Engineer: A histidine sits on a helix of our target, a SPOR domain-containing protein from Cyanophyceae, among leucines and charged residues. The binder is an antibody Fv, numbered sequentially along each chain.

Target: MTYSERLYPWAIIRLLPRMQRVVVGRYRNRSDAEGHLKALKRLMPDGKFVIIFDLPEPMNQEAEGSEE

Starting design: VH: QVQLVQSGAEVKKPGASVKVSCKASGYTFTSYHIHWVRQAPGQGLEWMGYIDPRSGDTKYAQNFQDRVTMTRDTSISTAYMELSRLRSDDTAVYYCARPLHPVIPSGLLEYWGQGTTVTVSS VL: DIVMSQSPSSLSASVGDRVTITCKSSQSLKLSALGVNALAWYQQKPGKSPKLLIYWATRRASGVPDRFSGSGSGTDFTLTISSLQPEDFATYYCQQSAKGTTFGQGTKLEIK

Folding the sequences together gives this model.
Amino acid sequence: MTYSERLYPWAIIRLLPRMQRVVVGRYRNRSDAEGHLKALKRLMPDGKFVIIFDLPEPMNQEAEGSEE
Amino acid sequence: QVQLVQSGAEVKKPGASVKVSCKASGYTFTSYHIHWVRQAPGQGLEWMGYIDPRSGDTKYAQNFQDRVTMTRDTSISTAYMELSRLRSDDTAVYYCARPLHPVIPSGLLEYWGQGTTVTVSS
Amino acid sequence: DIVMSQSPSSLSASVGDRVTITCKSSQSLKLSALGVNALAWYQQKPGKSPKLLIYWATRRASGVPDRFSGSGSGTDFTLTISSLQPEDFATYYCQQSAKGTTFGQGTKLEIK
Repeated sequence: MTYSERLYPWAIIRLLPRMQRVVVGRYRNRSDAEGHLKALKRLMPDGKFVIIFDLPEPMNQEAEGSEE
Repeated sequence: QVQLVQSGAEVKKPGASVKVSCKASGYTFTSYHIHWVRQAPGQGLEWMGYIDPRSGDTKYAQNFQDRVTMTRDTSISTAYMELSRLRSDDTAVYYCARPLHPVIPSGLLEYWGQGTTVTVSS
Repeated sequence: DIVMSQSPSSLSASVGDRVTITCKSSQSLKLSALGVNALAWYQQKPGKSPKLLIYWATRRASGVPDRFSGSGSGTDFTLTISSLQPEDFATYYCQQSAKGTTFGQGTKLEIK
């Protein structure tokens, strides 16, 4: 996961058979992700989508990390 | 309902510029890109570019990159397309259009303006 | 740059006929994340704005009659009108949105 991907922690994930999943898009805040999800469901009602907060813990770094 | 209403017909001389407006209603203007597509008489559709009304960011088709400027005024929900250094082959109907959703790459155009005829003649 | 080719350029048909129009792209239009093809079909009647018929190659837009269907994948796509009606005389355009935006040159459908 790159530094620029950490700026967009809200991800829309498409769920596929046999537990496969694919990232469809990443967003800076949840409201953008929710708006895009609503439109995806309208355009592809047979698709399975979820929003996740995907910000992996940095390894061996100068973490800015809040411990929340 | 979603509507895109464009400015009226224009007659221009070669070398001039034209600025076409597209007023949006029935949805949140800043939530969707606005695309511009033109059609010369008896010809097909030609994509010109889009603007993101939230940021003002634009993308132009290569053929128009040096002559087109797309802008917007969010306070009146209006997008603009300006084409400079007009030639006779710029005679066309110019459309604005709103896509289905910004998640998909540009060009799935659900709502269209009524078109603006621009005639370039000496 | 993706080139779009439609065929035929024009055709004549009678009310009730089954009509097919093909569209070929120079590159695949698959969007692997969504599992769809970035191809749309539009109908345009003289003096009117284009109307979206089909998006993602196979899905009908809102309010489009079910006699219109789209099929195909990758580079080869087809629009089918299962039983032609008088109001279907128009020019039809395919359009890719996988890399920028490009329209096909159009197919004019006329009544015999």

Analyst: Every structure and binding outcome here is computed, and none has been checked by experiment. I mark binder residues VH or VL; unmarked residues belong to the target.

Engineer: What does VH L100Y with VL G35S/V36W do?

Analyst: The starting design has no reliable pose, so the old residues have no assignable contacts. This mutant is predicted to impair binding. It also lacks a dependable placement, leaving the decline unexplained.

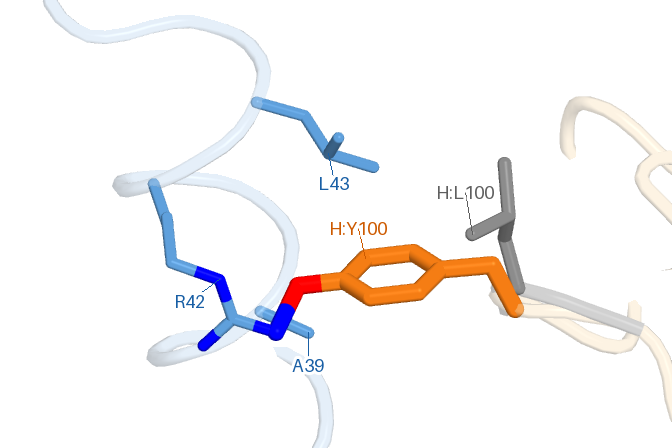
VH L100Y near target A39, R42 and L43, with the old binder laid onto the new pose, the old side chain gray, the new orange and target residues blue. These views use one predicted model apiece and draw its polar contacts as dashes; the text goes by what most predictions agree on, which may be fewer bonds.

Engineer: And VH E110Q with VL Y55N/W56M?

Analyst: Again, the original partners are unknown. Relative to the start, these mutations are predicted to impair binding. No trustworthy pose emerges to say why, and the start remains the best design so far.

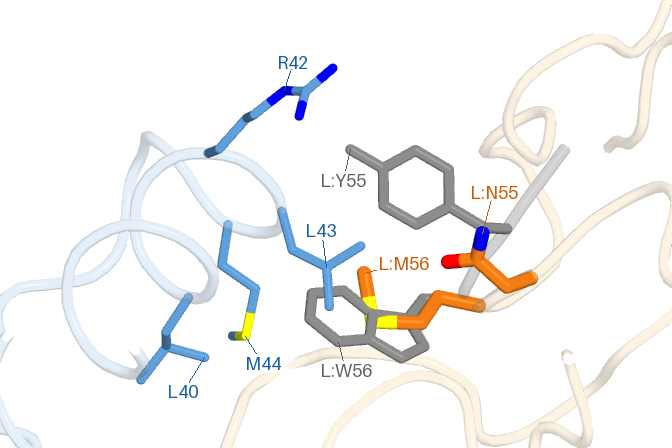
VL Y55N/W56M with target L40, R42, L43 and M44.

Engineer: What about VH H101L, in CDR-H3?

Analyst: That histidine has no defined partners either. Replacing it is predicted to improve binding greatly. A clear pose appears, with the leucine against H36, A39, L40 and L43. This helix face is largely nonpolar, so it probably suits leucine better than a polar imidazole. The mutation is carried forward.

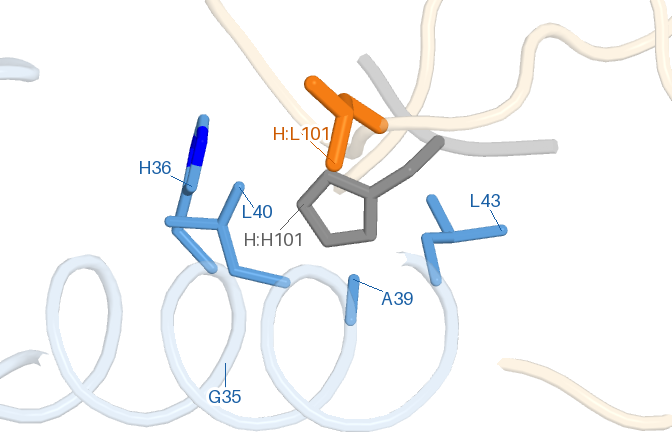
VH H101L with target G35, H36, A39, L40 and L43.

Engineer: On that background, how does VH S55G fare?

Analyst: This CDR-H2 serine makes no lasting target contact. Predicted binding is essentially unchanged. Glycine makes none either, suggesting that the hydroxyl contributes little. The serine stays.

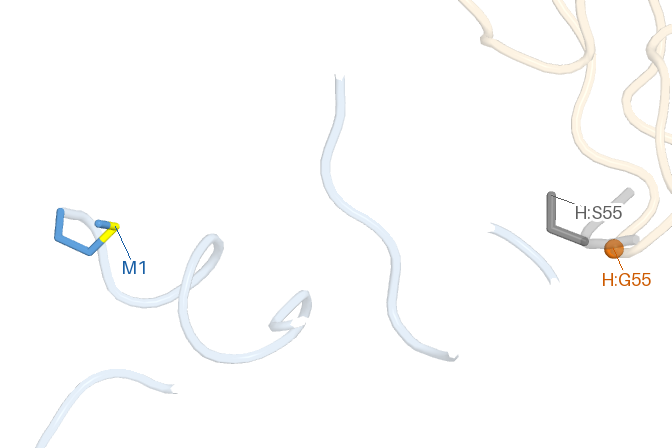
VH S55G with target M1.

Engineer: What happens with VH R54K/P102T/V103T?

Analyst: VH R54 forms a salt bridge with D32, VH P102 rests on H36, and VH V103 touches Y27 and H36. The combination is predicted to impair binding severely. Yet lysine keeps the bridge, VH T102 retains the packing and makes backbone hydrogen bonds to Y27 and H36, and VH T103 bonds to Y27 and the R26 backbone. Further contacts appear with D32, V24 and M44. None of this explains the loss, though added loop flexibility or the cost of burying hydroxyls might.

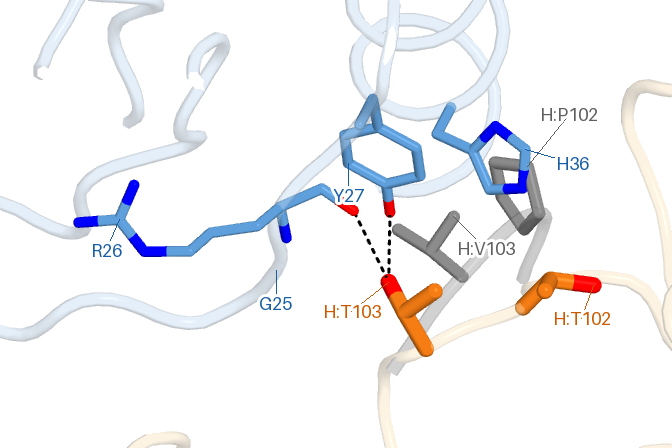
VH P102T/V103T with target G25, R26, Y27 and H36, the old binder laid onto the new pose.

Engineer: And VH R54S/E110A with VL Y55F?

Analyst: VH R54 pairs with D32 and VH E110 with R42, while the framework residue VL Y55 lies against L43 and hydrogen-bonds to its backbone. This mutant is predicted to impair binding sharply, and the pose becomes uncertain. Removing both charges and the hydroxyl plausibly strips away polar anchors, but their shares cannot be separated.

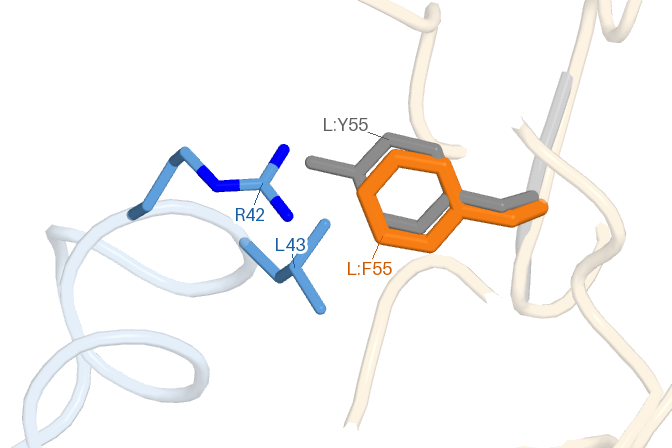
VL Y55F with target R42 and L43, the mutant laid onto the earlier design's pose.

Engineer: What does VH S106D do?

Analyst: Although in CDR-H3, this serine has no consistent target partner. The mutation leaves predicted binding about level. Aspartate finds no partner either, so its charge probably sits too far away to matter. It is not kept.

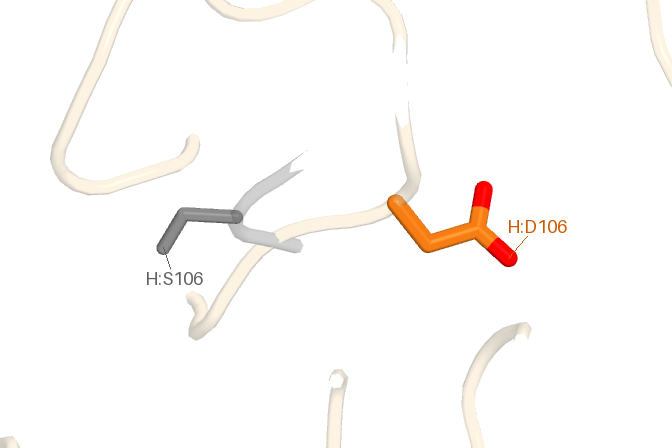
VH S106D, the old binder laid onto the new pose, with no target residue close enough to draw.

Engineer: How about VH Y32M/L101P with VL Y55G?

Analyst: VH Y32 only grazes A39, VH L101 covers H36, A39, L40 and L43, and VL Y55 holds L43. Together the mutations are predicted to impair binding drastically. No credible pose remains. Proline may distort the loop and glycine removes an entire side chain, although no single mutation can be blamed.

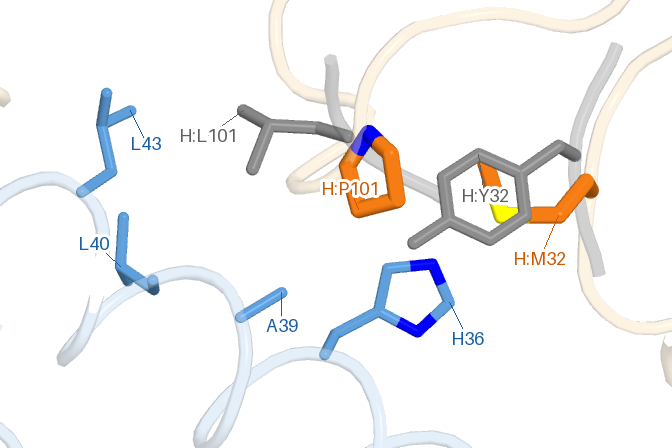
VH Y32M/L101P with target H36, A39, L40 and L43.

Engineer: And VH V103H/I104T with VL K30L?

Analyst: VH V103 touches Y27 and H36, whereas VH I104 and VL K30 have no stable contacts. This set is predicted to improve binding. VH H103 now lies against Y27 and D32, VH T104 meets H36, and the VH P102 backbone gains a hydrogen bond to H36. VL L30 remains unengaged. A closer fit around H36 may be responsible, but no mutation is isolated. All three join VH H101L in the best design so far.

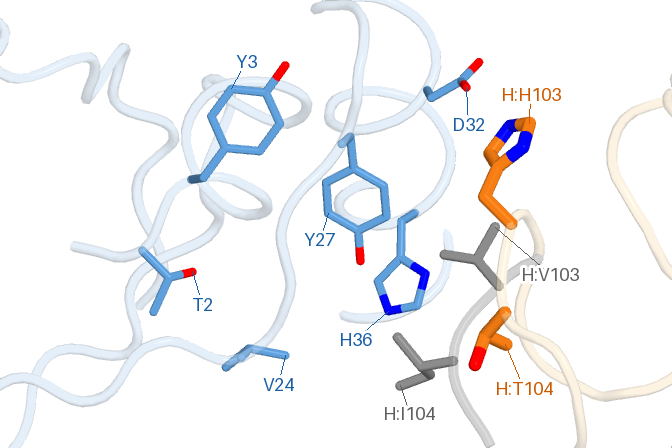
VH V103H/I104T with target T2, Y3, V24, Y27, D32 and H36.

Engineer: From there, what does VH E110W do?

Analyst: The glutamate forms a salt bridge with R42. Tryptophan in its place is predicted to impair binding. It finds no steady partner, VH L101 loses L40, and VL Y55 loses its hydrogen bond. New VL packing on V22, L40 and M44 apparently cannot compensate, suggesting that R42 is better met by charge than by bulk.

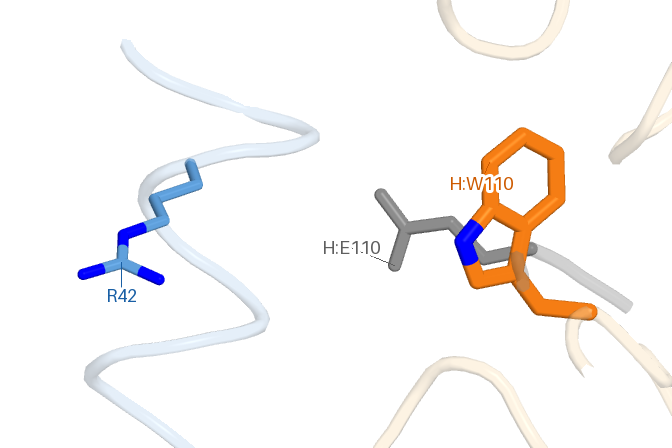
VH E110W with target R42.

Engineer: What about VL R59E, in CDR-L2?

Analyst: The arginine lies along M44 and pairs with D46. Reversing its charge is predicted to impair binding. Glutamate holds neither contact, probably because D46 repels it. The VH E110 salt bridge and VL Y55 hydrogen bond also disappear, despite extra VL packing on L40 and M44.

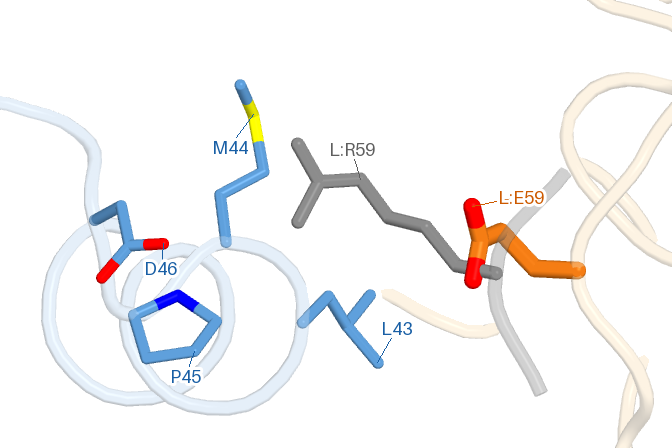
VL R59E with target L43, M44, P45 and D46.

Engineer: How does VL W56Q fare?

Analyst: This CDR-L2 tryptophan presses against L43 and M44. Glutamine is predicted to impair binding heavily, and the Fv can no longer be placed reliably. A smaller, polar amide is presumably a poor replacement for a broad ring over those nonpolar side chains.

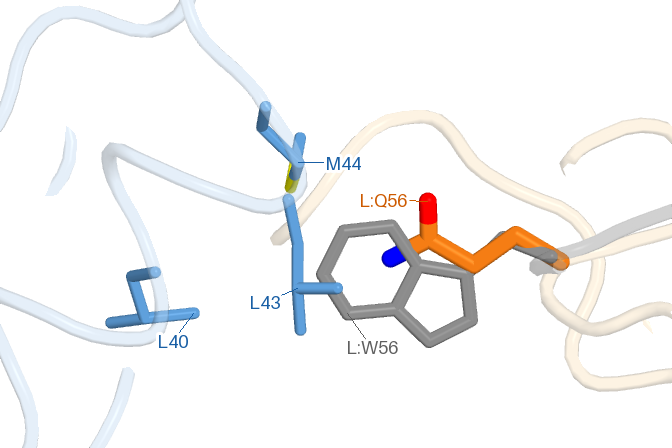
VL W56Q with target L40, L43 and M44.

Engineer: And VL V36L, in CDR-L1?

Analyst: Valine just brushes M44. The longer side chain is predicted to impair binding. Leucine does pack against M44, but VL L34 loses contact with L40. The extra bulk may nudge the loop, trading a more useful contact for a lesser one.

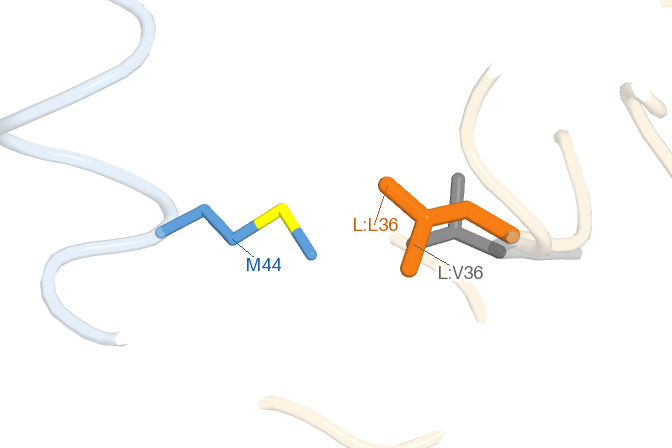
VL V36L with target M44.

Engineer: What happens with VH Y32V and VL L34F/Y55A?

Analyst: VH Y32 skims A39, and VL Y55 grips L43. VL L34 nestles among V24, L40 and F49, with its backbone hydrogen-bonded to R14. The mutant is predicted to impair binding greatly, leaving no convincing pose. Phenylalanine might crowd that patch while alanine uncovers L43, but their effects are entangled.

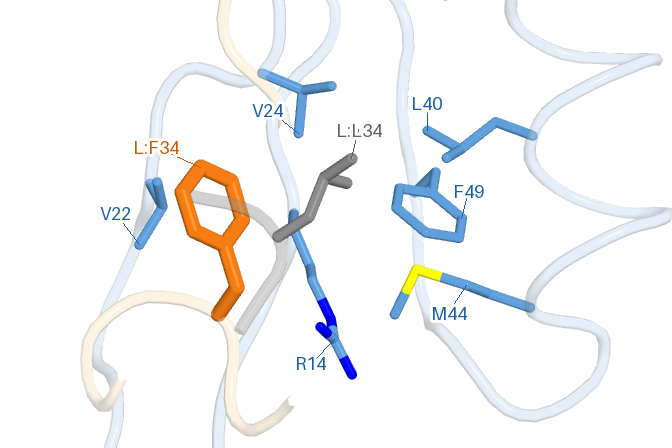
VL L34F with target R14, V22, V24, L40, M44 and F49.

Engineer: What does VH P102N do?

Analyst: Proline sits against H36 and hydrogen-bonds to it through the backbone. Asparagine is predicted to impair binding severely. Both interactions persist, so the contacts offer no explanation. Proline's ring may hold CDR-H3 in shape, which would also fit the earlier mutant with threonine here.

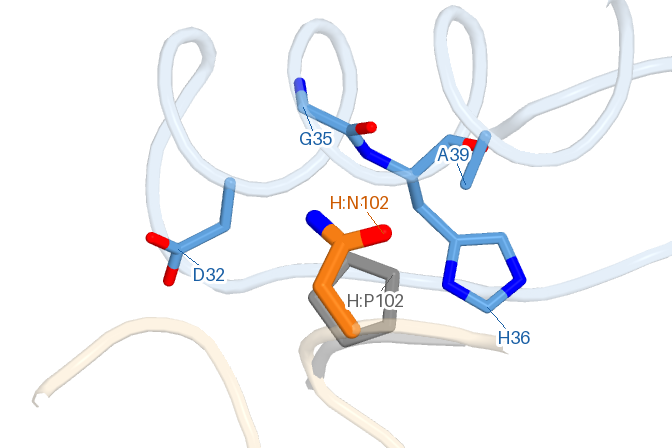
VH P102N with target D32, G35, H36 and A39.

Engineer: And VL Y55L by itself?

Analyst: Tyrosine supplies both packing on L43 and a hydrogen bond to its backbone. This mutation is predicted to impair binding. Leucine scarcely reaches L43 and the pose shifts, separating VH L101 from L40 and VH E110 from R42, while VL gains packing on V22, L40 and M44. Tyrosine's reach and hydroxyl probably help orient the Fv.

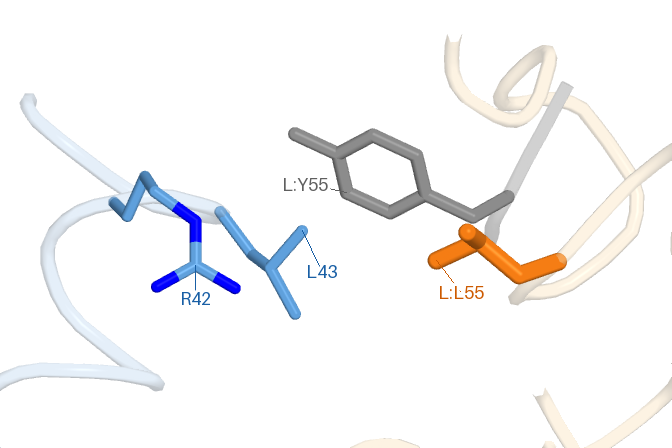
VL Y55L with target R42 and L43.

Engineer: How about VL L34N?

Analyst: The leucine contacts V24, L40 and F49, and its backbone bonds to R14. Substituting asparagine is predicted to impair binding. The backbone bond survives but the packing goes, suggesting that this patch needs nonpolar character as well as a suitable size.

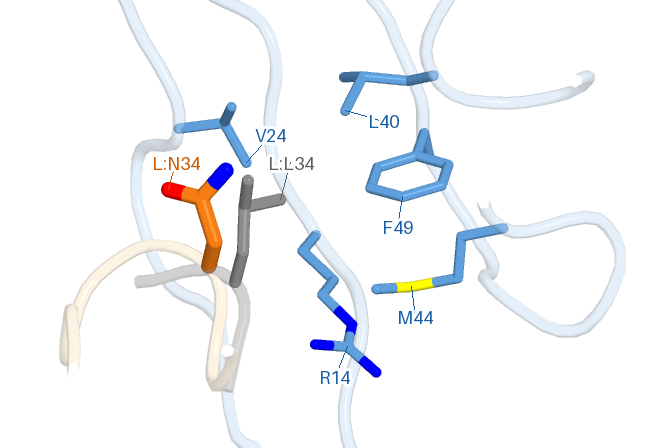
VL L34N with target R14, V24, L40, M44 and F49.

Engineer: Which design ranks highest overall?

Analyst: The one carrying VH H101L/V103H/I104T and VL K30L. That combination is predicted to improve binding greatly over the start, with a confidently modelled interface.

Its sequence: VH: QVQLVQSGAEVKKPGASVKVSCKASGYTFTSYHIHWVRQAPGQGLEWMGYIDPRSGDTKYAQNFQDRVTMTRDTSISTAYMELSRLRSDDTAVYYCARPLLPHTPSGLLEYWGQGTTVTVSS VL: DIVMSQSPSSLSASVGDRVTITCKSSQSLLLSALGVNALAWYQQKPGKSPKLLIYWATRRASGVPDRFSGSGSGTDFTLTISSLQPEDFATYYCQQSAKGTTFGQGTKLEIK

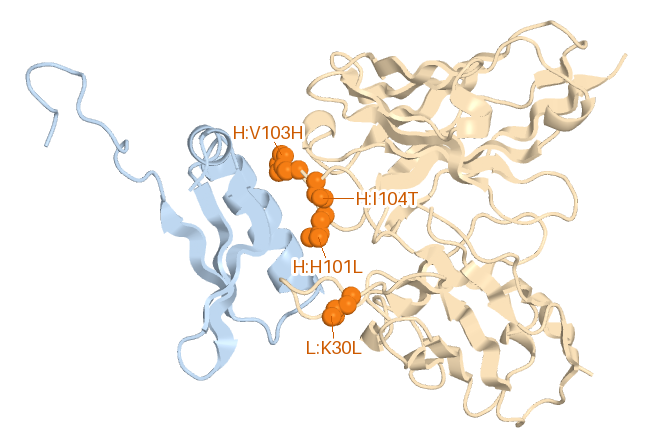
The whole final complex, target pale blue and binder pale orange, with side chains that differ from the start as orange spheres.

Engineer: So what does this target want from a binder?

Analyst: The predictions favor nonpolar cover for the helix and its neighbors: leucine at VH 101 against H36, A39, L40 and L43, tryptophan at VL 56 over L43 and M44, and leucine at VL 34 among V24, L40 and F49. VH L100 also touches L43, and tyrosine at VL 55 engages both its side chain and backbone. Around H36 they favor proline at VH 102, with VH H103 and VH T104 supported only as part of a combination.

They also favor complementary charges around that core: glutamate at VH 110 for R42, arginine at VL 59 for D46 and, less certainly, arginine at VH 54 for D32. They argue against polar side chains on the nonpolar patches, removing or reversing those charges, replacing the proline, and enlarging VL V36. Extra contacts alone are a poor guide, since several mutants gain some while their predicted binding falls.